Reading a nanobody interface with a WYL domain-containing protein

The starting design is a nanobody that lies against the strands of a WYL domain-containing protein from Thermoactinomycetaceae, possibly one domain of the full protein. Nothing here was made or tested; structures and binding effects alike are predictions.

Target: MVDIVLQQAVRKNEPVEIIYMDNRAGAITQRQIRIYRMTAETVKAYCYERQAVRTFRRDHILAAQRGERRRGSRQ

Starting binder: QVQLQESGGGLVQAGGSLRLSCTYSGQVSSISAMGWFRQAPGKERETVATIKRSDGSIQYADAVKGRFTISRDNAKDTVYLEMNSLKPEDTAVYYCASVTLDGSGRWQINWGQGTQVTVSS

The predicted pose of the binder on its target:
């Protein structure tokens, strides 16, 4: 589940990749983030693409995966 | 890979209804989310509705809430967009999209070719 991935990333202080619904353009974007803090509604995180801290809506995160090495592959 | 095909677009009078279908095939188990998006001439593509696989949650754009319904029929590998109370401003090309995770752990966003919806006054 998306929430489990985000909670684990916060707990372990690891980056996470998300697919995010961007309200401004109505677009789907891929973001790599490092989460500082989560509330019931928001995720405050450093966004590597923007090189800045951003606040993301949790209900706009369509998918998430941990940013660590993929199992069975380093390539 | 996931392949997507939209159908059901057309010309309809204001106040009318249409049902769009998006049939998906291929590595269907890798789909994390699906959605409907639209692009009107001269405008950027915008989200209409999304449905997540993880918890089944649905999000709608404010402009379509109460009028449009997204649903998924797993038996038919199809996502629907039921559009009611259509307005001229709903005129756009409607796209189905899927978010998938491939075997190497990379996200893939797959887009359909789009289906035209035209709402006349």
């Amino acid at each position: 589940m998306v929430d489990i991935v985000l909670q684990q990333a916060v707990r372990k202080n690891e980056p996470v990749e998300i697919i995010y619904m961007d309200n401004r353009a109505g677009a789907i974007t891929q973001r790599q983030i490092r989460i500082y803090r989560m509330t019931a509604e928001t995720v405050k995180a450093y966004c590597y693409e923007r090189q800045a801290v951003r606040t993301f809506r949790r209900d706009h995160i369509l998918a998430a995966q941990r940013g660590e090495r993929r199992r069975g592959s380093r390539q | 890979q996931v392949q997507l095909q939209e159908s059901g677009g057309g010309l309809v009078q204001a106040g009318g209804s249409l049902r769009l279908s998006c049939t998906y095939s291929g590595q269907v188990s890798s789909i994390s989310a699906m959605g409907w998006f639209r692009q009107a001439p001269g405008k950027e593509r915008e989200t209409v509705a999304t449905i997540k696989r993880s918890d089944g949650s649905i999000q709608y754009a404010d402009a379509v809430k109460g009028r449009f319904t997204i649903s998924r029929d797993n038996a038919k590998d199809t996502v629907y967009l039921e559009m009611n109370s259509l307005k001229p401003e709903d005129t756009a090309v409607y796209y189905c999209a899927s978010v998938t995770l491939d075997g190497s752990g990379r996200w893939q966003i797959n887009w359909g070719q789009g289906t035209q919806v035209t709402v006349s006054s």

Numbering runs sequentially along each chain, with no antibody scheme. In the binder's CDR3 loop, Val99 meets target Ile19, and Trp107 spreads over the surrounding strands. Binder Phe37, Ile109 and Trp111 gather around target Ile28, while Thr50 and Lys52 in CDR2 rest on target Leu62. Each variant is built on the current lead, initially this design.

Problem: Binder Ser54, in CDR2, rests against target Met1. Might you tell me whether S54G is predicted to weaken binding?

Solution: Not weaker, just equivalent in the prediction, so the starting design stays. Glycine makes no lasting contact, suggesting that the touch on Met1 is dispensable.

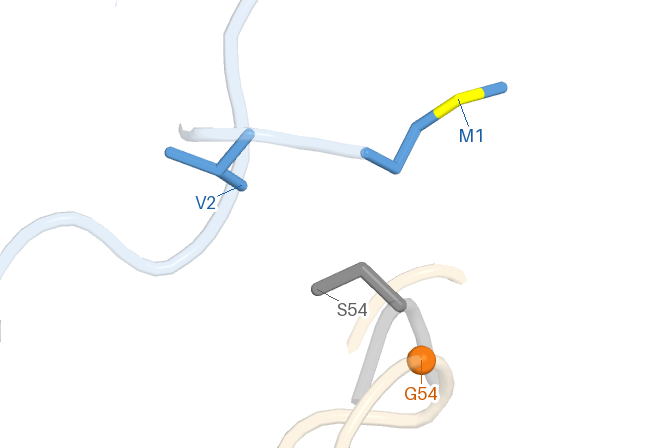
S54G beside target Met1 and Val2, with the old side chain gray, the new residue orange and the target blue. Throughout, dashed lines are the polar contacts of just the one model drawn; only those that persist from model to model count as bonds in the text.

Problem: Binder Ser54 meets target Met1, and Trp107 covers target Glu17, Ile19, Gln30, Ala63, Ala64 and Gln65. Up, down or flat: how does S54G + W107L affect predicted binding?

Solution: Up, and both swaps enter the current lead. Leu107 adds target Ile18 and trades packing against Gln30 for a hydrogen bond from its own backbone. Binder Ile109 also reaches target Ile19, while the Met1 contact goes. Since S54G alone is neutral, leucine probably supplies the gain, perhaps by settling more closely against the strands.

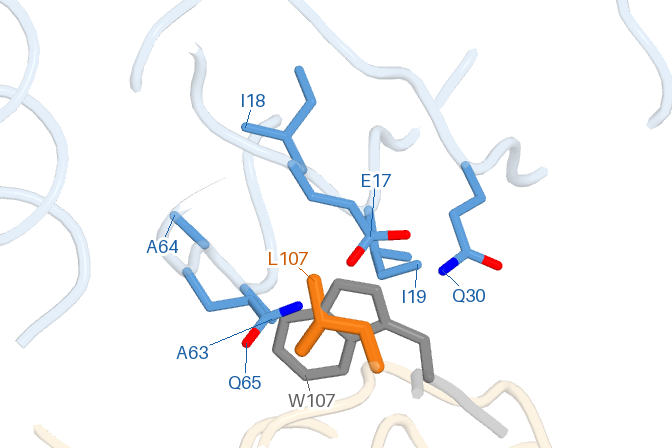
W107L among target Glu17, Ile18, Ile19, Gln30 and Ala63 to Gln65.

Problem: Binder Ser32, in CDR1, only grazes target Leu62 and Ala63. Can you predict the consequence of S32Q for target engagement?

Solution: Probably stronger engagement, and the swap is carried forward. Gln32 sits against target Ala63, so its extra length may close a gap that serine leaves open.

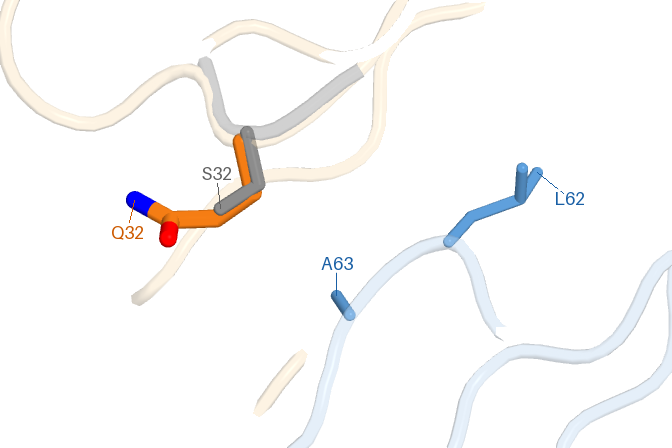
S32Q beside target Leu62 and Ala63.

Problem: Binder Leu107 lies across target Glu17 to Ile19 and Ala63 to Gln65, its backbone hydrogen-bonded to Glu17 and Gln30. What happens to affinity with L107F?

Solution: Predicted affinity falls, so leucine stays. Phe107 loses Ile18 and both hydrogen bonds, and binder Leu101 leaves target Gln65. The rigid ring may hold the loop away from the strands.

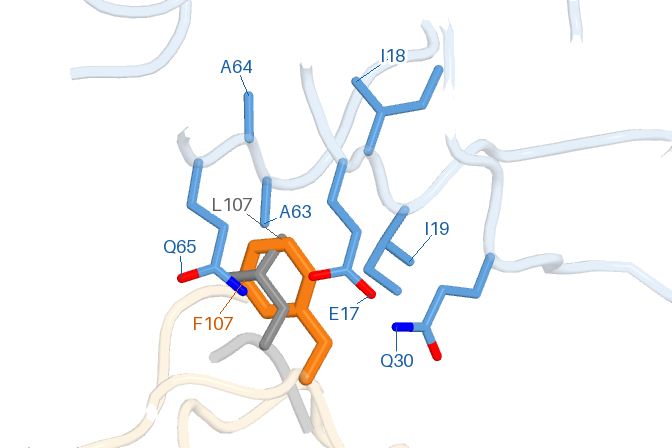
L107F among target Glu17 to Ile19, Gln30 and Ala63 to Gln65.

Problem: Binder Gln59, in CDR2, touches target Met21, Asp59 and His60. Would you expect Q59R to make a weaker binder?

Solution: The prediction is equivalent binding, and the swap is set aside. Arg59 keeps Met21 and hydrogen-bonds to His60, but approaches the like charge of target Arg57. Binder Arg45 gains a backbone hydrogen bond with target Ala27, and binder Arg106 a salt bridge with target Glu17, while binder Gln32 and Ala33 lose their packing. Gains and losses may cancel.

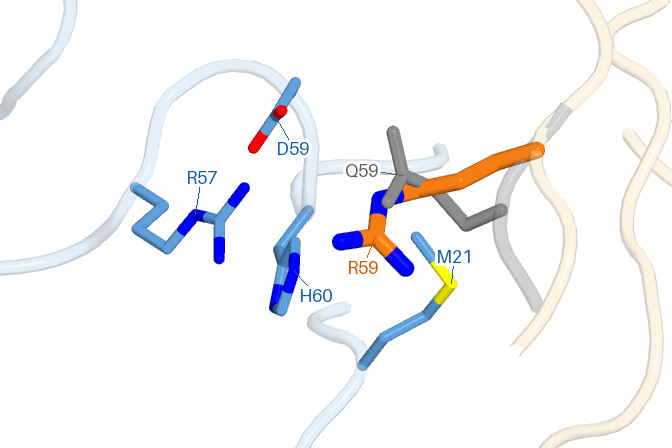
Q59R with target Met21, Arg57, Asp59 and His60.

Problem: Binder Ile109, in CDR3, bridges target Ile19 and Ile28. Does I109V send predicted binding up, down or leave it flat?

Solution: Flat, so isoleucine remains. Valine reaches both partners, suggesting that a shorter hydrophobic side chain suffices. Binder Thr50 also meets target Met21, and binder Arg106 forms a salt bridge with target Glu17, without net benefit.

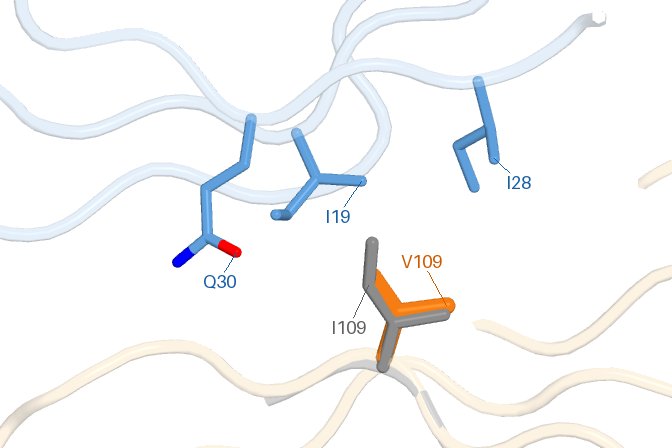
I109V with target Ile19, Ile28 and Gln30.

Problem: Binder Thr100 and Ser104, in CDR3, have no lasting target partners. What do you predict T100I + S104R does to engagement?

Solution: Probably no change, and neither swap is kept. Both new side chains also stay clear of the target, which likely leaves the added hydrophobicity and charge with little to act on.

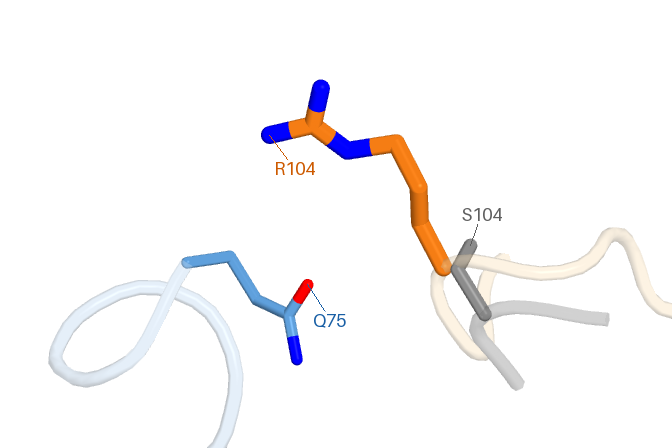
S104R with target Gln75.

Problem: Binder Leu107 nestles between target Glu17 to Ile19 and Ala63 to Gln65. What happens to affinity when L107H is introduced?

Solution: Computed affinity falls, and the current lead stands. Histidine keeps the backbone hydrogen bonds to target Glu17 and Gln30 and adds another bond to Glu17, yet loses Ile18. An extra polar bond apparently cannot replace leucine's nonpolar fit.

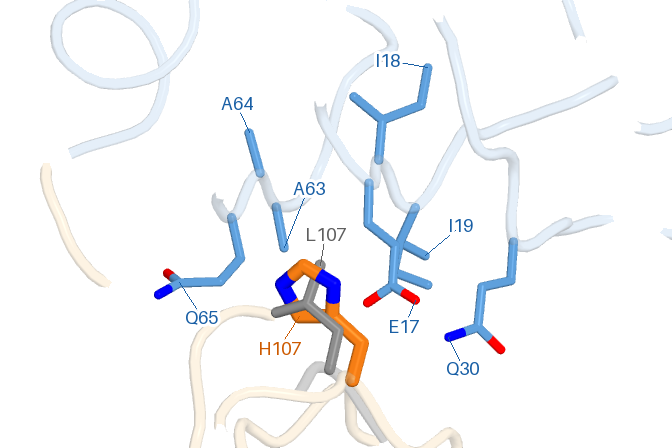
L107H among target Glu17 to Ile19, Gln30 and Ala63 to Gln65.

Problem: Binder Gly105, in CDR3, brushes target Gln65. I wonder, does G105D weaken predicted binding?

Solution: No, it comes out equivalent, and glycine stays. Aspartate only skims target Glu17 and Gln65, perhaps too loosely for its charge to matter.

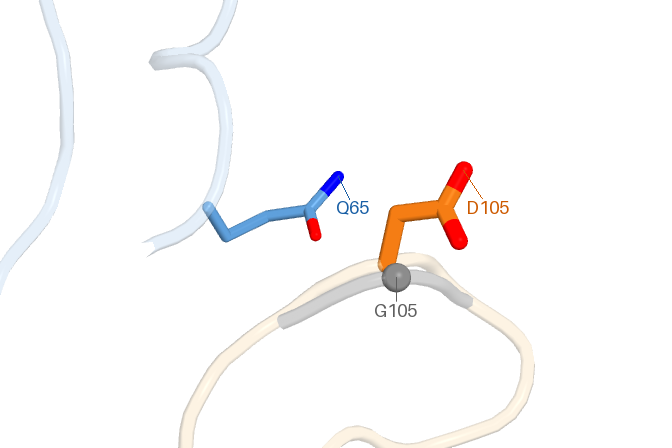
G105D beside target Gln65.

Problem: Binder Lys52 hydrogen-bonds to the backbone of target Ile61 and leans on Leu62, while binder Leu107 occupies the patch around target Ile18. Up, down or flat: where does K52R + L107W take predicted binding?

Solution: Down, so both are dropped. Arginine preserves lysine's contacts. Tryptophan hydrogen-bonds to target Glu17 but gives up Ile18 and the backbone bonds to Glu17 and Gln30, and binder Ile109 loses target Ile19. This fits the earlier preference for leucine, though a cost from arginine cannot be excluded.

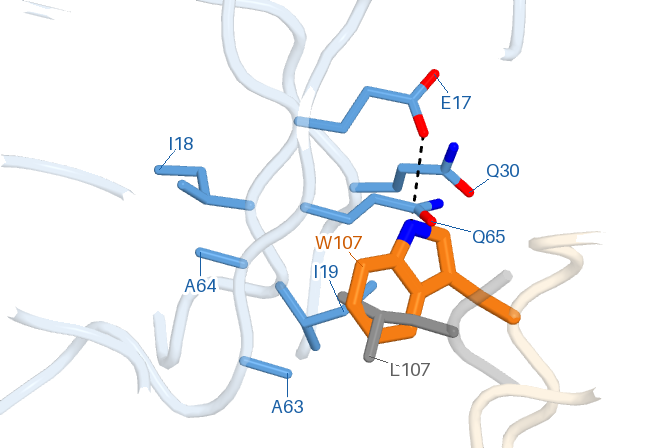
L107W among target Glu17 to Ile19, Gln30 and Ala63 to Gln65.

Problem: Binder Thr50 meets target Leu62, and binder Ile109 spans target Ile19 and Ile28. Binder Gly105 and Arg106 graze target Gln65 and Glu17, respectively. What consequence do you predict for T50V + G105S + R106T + I109T?

Solution: Probably weaker engagement, and the variant is discarded. Val50 adds target Met21, Ser105 bonds through its backbone to target Gln65, and Thr106 brushes that same residue. However, Thr109 loses target Ile19, binder Ala33 leaves target Leu62, and binder Leu107 loses both backbone bonds. A loosened CDR3 is plausible, but no single swap can be blamed.

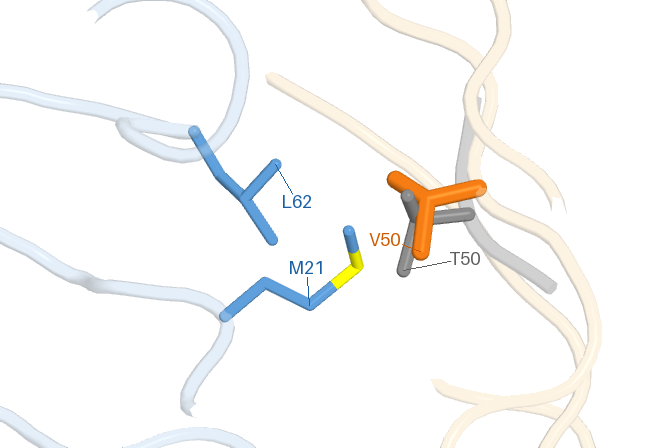
T50V with target Met21 and Leu62.

Problem: Binder Arg53 in CDR2 and Gln108 in CDR3 make no persistent target contact. What happens to affinity with R53F + Q108E?

Solution: Predicted affinity holds steady, leaving the current lead in place. Phe53 finds no partner and Glu108 merely grazes target Gln30, so both changes of charge seem peripheral.

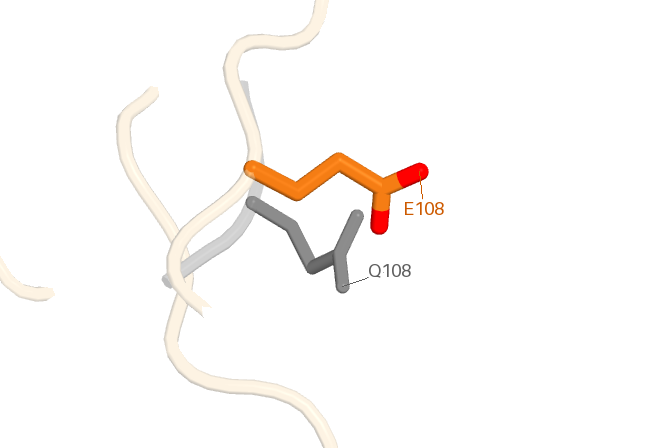
Q108E, with no target residue near enough to draw.

Problem: Binder Met34 in CDR1, Arg53 in CDR2, and Thr100 and Asp102 in CDR3 all lack lasting target contacts. Might you tell me whether M34V + R53F + T100I + D102T is predicted to weaken binding?

Solution: Not weaker; predicted stronger, in fact, and all four join the current lead. None of the new residues holds a target contact, and binder Ala33 loses its packing against target Leu62. The contacts do not explain this gain, and no swap can be credited alone.

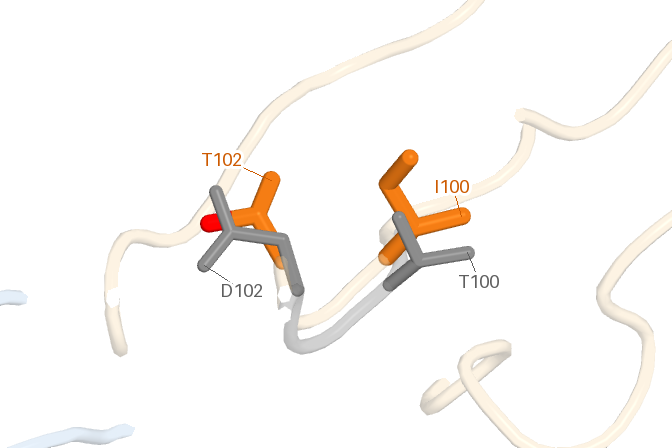
D102T and T100I, with no target residue near enough to draw.

Problem: Binder Ala33, in CDR1, skims target Leu62, binder Gln59 meets target Met21 and Asp59, and binder Val99 rests on target Ile19. Binder Ser104 has no partner. Up, down or flat: how does A33F + Q59R + V99L + S104T affect predicted binding?

Solution: Far down, and nothing is kept. The variant cannot be placed reliably on the target, so its contacts are unknown. Q59R was neutral on an earlier lead, which makes crowding at position 33 or 99 a reasonable but unproven guess.

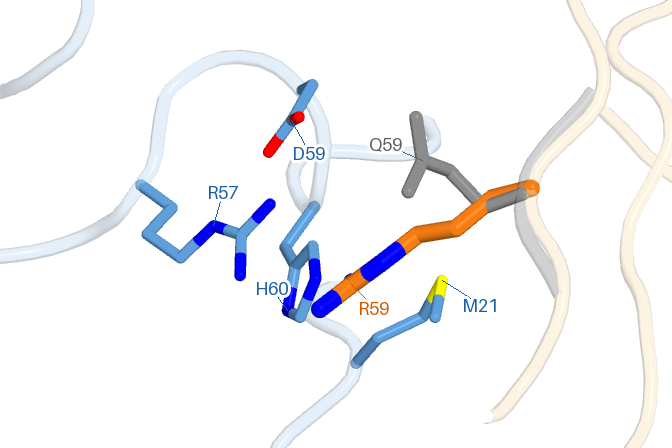
Q59R, with the variant laid onto the earlier design's pose, near target Met21, Arg57, Asp59 and His60.

Problem: Binder Gln108 now lightly touches target Gln30. Can you predict the consequence of Q108E alone?

Solution: Probably no change in engagement, so glutamine stays. Glutamate is similar in shape and makes the same glancing contact, apparently with no partner for its charge.

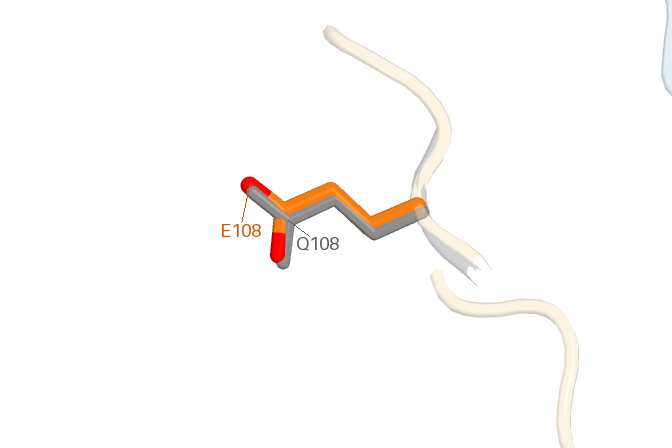
Q108E, with no target residue within drawing range.

Problem: Binder Leu107 contacts target Glu17 to Ile19 and Ala63 to Gln65. What becomes of affinity with L107N?

Solution: Modelled affinity falls, and leucine is retained. Asparagine preserves the backbone bonds to target Glu17 and Gln30 but lies against Ile19 alone. Although close to leucine in size, its polar amide seems poorly suited to this largely nonpolar patch.

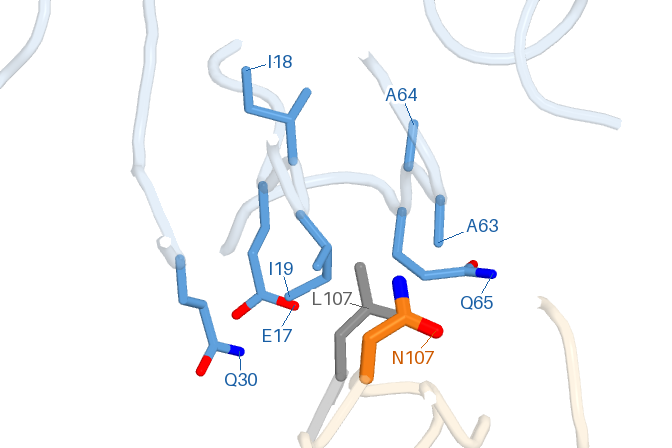
L107N among target Glu17 to Ile19, Gln30 and Ala63 to Gln65.

Problem: Binder Lys52, in CDR2, lies along target Leu62 and hydrogen-bonds to the backbone of Ile61. Would you expect K52H to make a weaker binder?

Solution: Yes, a far weaker one in the prediction, so lysine stays. Histidine still touches Leu62, but bonds to its backbone in place of that of Ile61. Lysine and arginine both reach Ile61, suggesting that this site needs a long, flexible, positively charged donor.

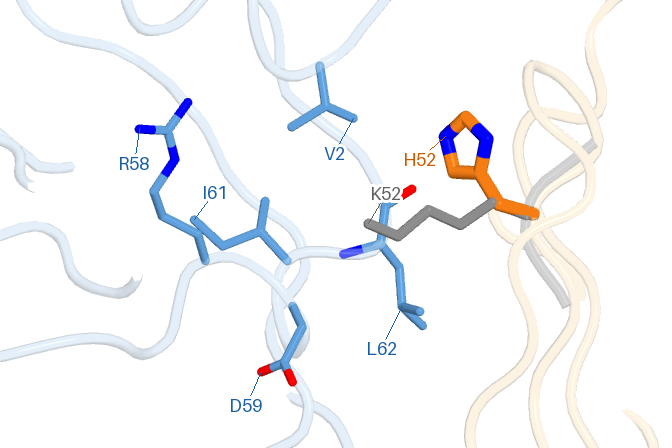
K52H with target Val2, Arg58, Asp59, Ile61 and Leu62.

Problem: Binder Gln32 rests on target Ala63, and binder Leu107 fills its patch with backbone bonds to target Glu17 and Gln30. Up, down or flat: what does Q32L + L107I do to predicted binding?

Solution: Far down, and neither is kept. Leu32 scarcely reaches Ala63. Ile107 retains target Ile18 but loses Ala64, and its backbone bonds to Gln65 in place of Glu17. Binder Leu101 leaves target Gln65, while binder Gly105 bonds to it and binder Gln59 gains target His60. Isoleucine's branching near the backbone may shift the loop, though either swap could be responsible.

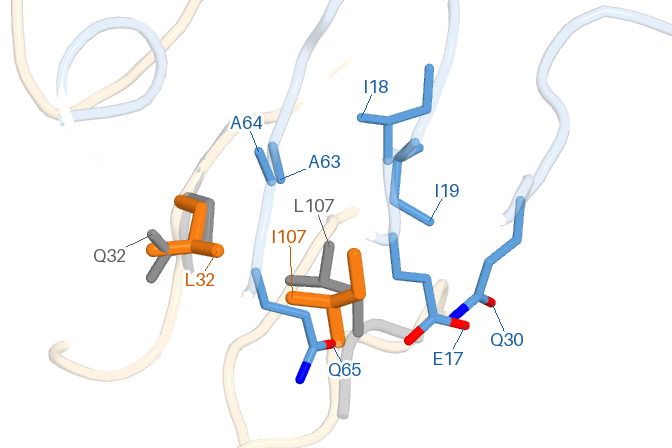
L107I and Q32L with target Glu17 to Ile19, Gln30 and Ala63 to Gln65.

Problem: Binder Gln59 meets target Met21 and Asp59, and binder Ile109 spans target Ile19 and Ile28. Binder Arg106 skims target Glu17, Gln32, Gly67 and Glu68, and binder Gln108 skims target Gln30. What do you predict for engagement with Q59Y + R106N + Q108T + I109Y?

Solution: Probably no change, so the current lead stands. Tyr59 meets target Met21 and His60, and Tyr109 keeps both target isoleucines while hydrogen-bonding to the Ile28 backbone. Asn106 and Thr108 only brush target Arg70 and Gln30, respectively. Binder Arg45 gains target Ala27, binder Thr47 shifts its hydrogen bonding from target Ala27 to Asn23, and binder Leu107 loses its bond to target Glu17. These exchanges may balance out.

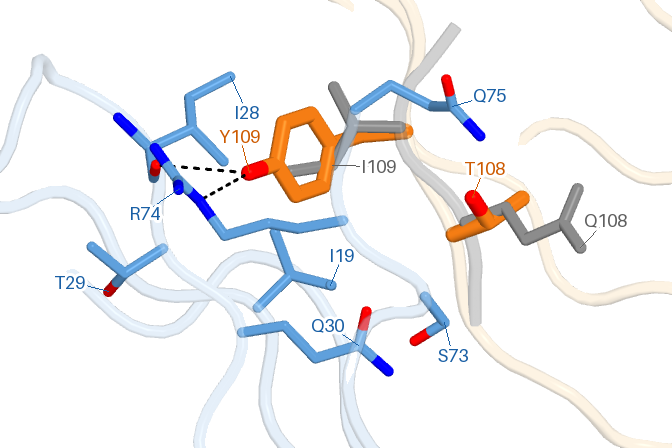
I109Y and Q108T with target Ile19, Ile28 to Gln30 and Ser73 to Gln75.

The best design overall carries S32Q + M34V + R53F + S54G + T100I + D102T + W107L. It is predicted to bind far better than the start, with moderate confidence in its modelled interface.

Final binder: QVQLQESGGGLVQAGGSLRLSCTYSGQVSSIQAVGWFRQAPGKERETVATIKFGDGSIQYADAVKGRFTISRDNAKDTVYLEMNSLKPEDTAVYYCASVILTGSGRLQINWGQGTQVTVSS

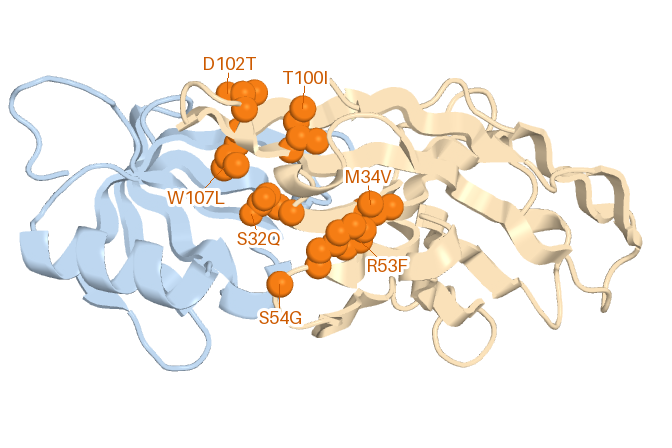
The final complex, with the target pale blue, the binder pale orange and side chains that differ from the start as orange spheres.

The predictions favor a binder that covers the target's nonpolar strand surface and secures it with well-placed hydrogen bonds. At binder position 107 they favor leucine, which combines contact with target Ile18 and Ala64 with backbone bonds to Glu17 and Gln30. At 52 they favor a long donor such as lysine, reaching the backbone of target Ile61, and at 32 a glutamine reaching target Ala63. Position 109 appears to accept isoleucine, valine or, among other swaps, tyrosine, each spanning target Ile19 and Ile28. Around these, binder Phe37 and Trp111 cover target Ile28, binder Val99 and Leu101 meet target Ile19 and Gln65, and binder Thr47, Thr50 and Gln59 surround target Met21.

The predictions argue against aromatic or polar side chains at binder position 107 and histidine at 52. Less certainly, because the swaps come in groups, they disfavor enlarging 33 and 99 together, pairing Leu32 with Ile107, and combinations that pull 109 off target Ile19. New charges at the rim bring no predicted gain.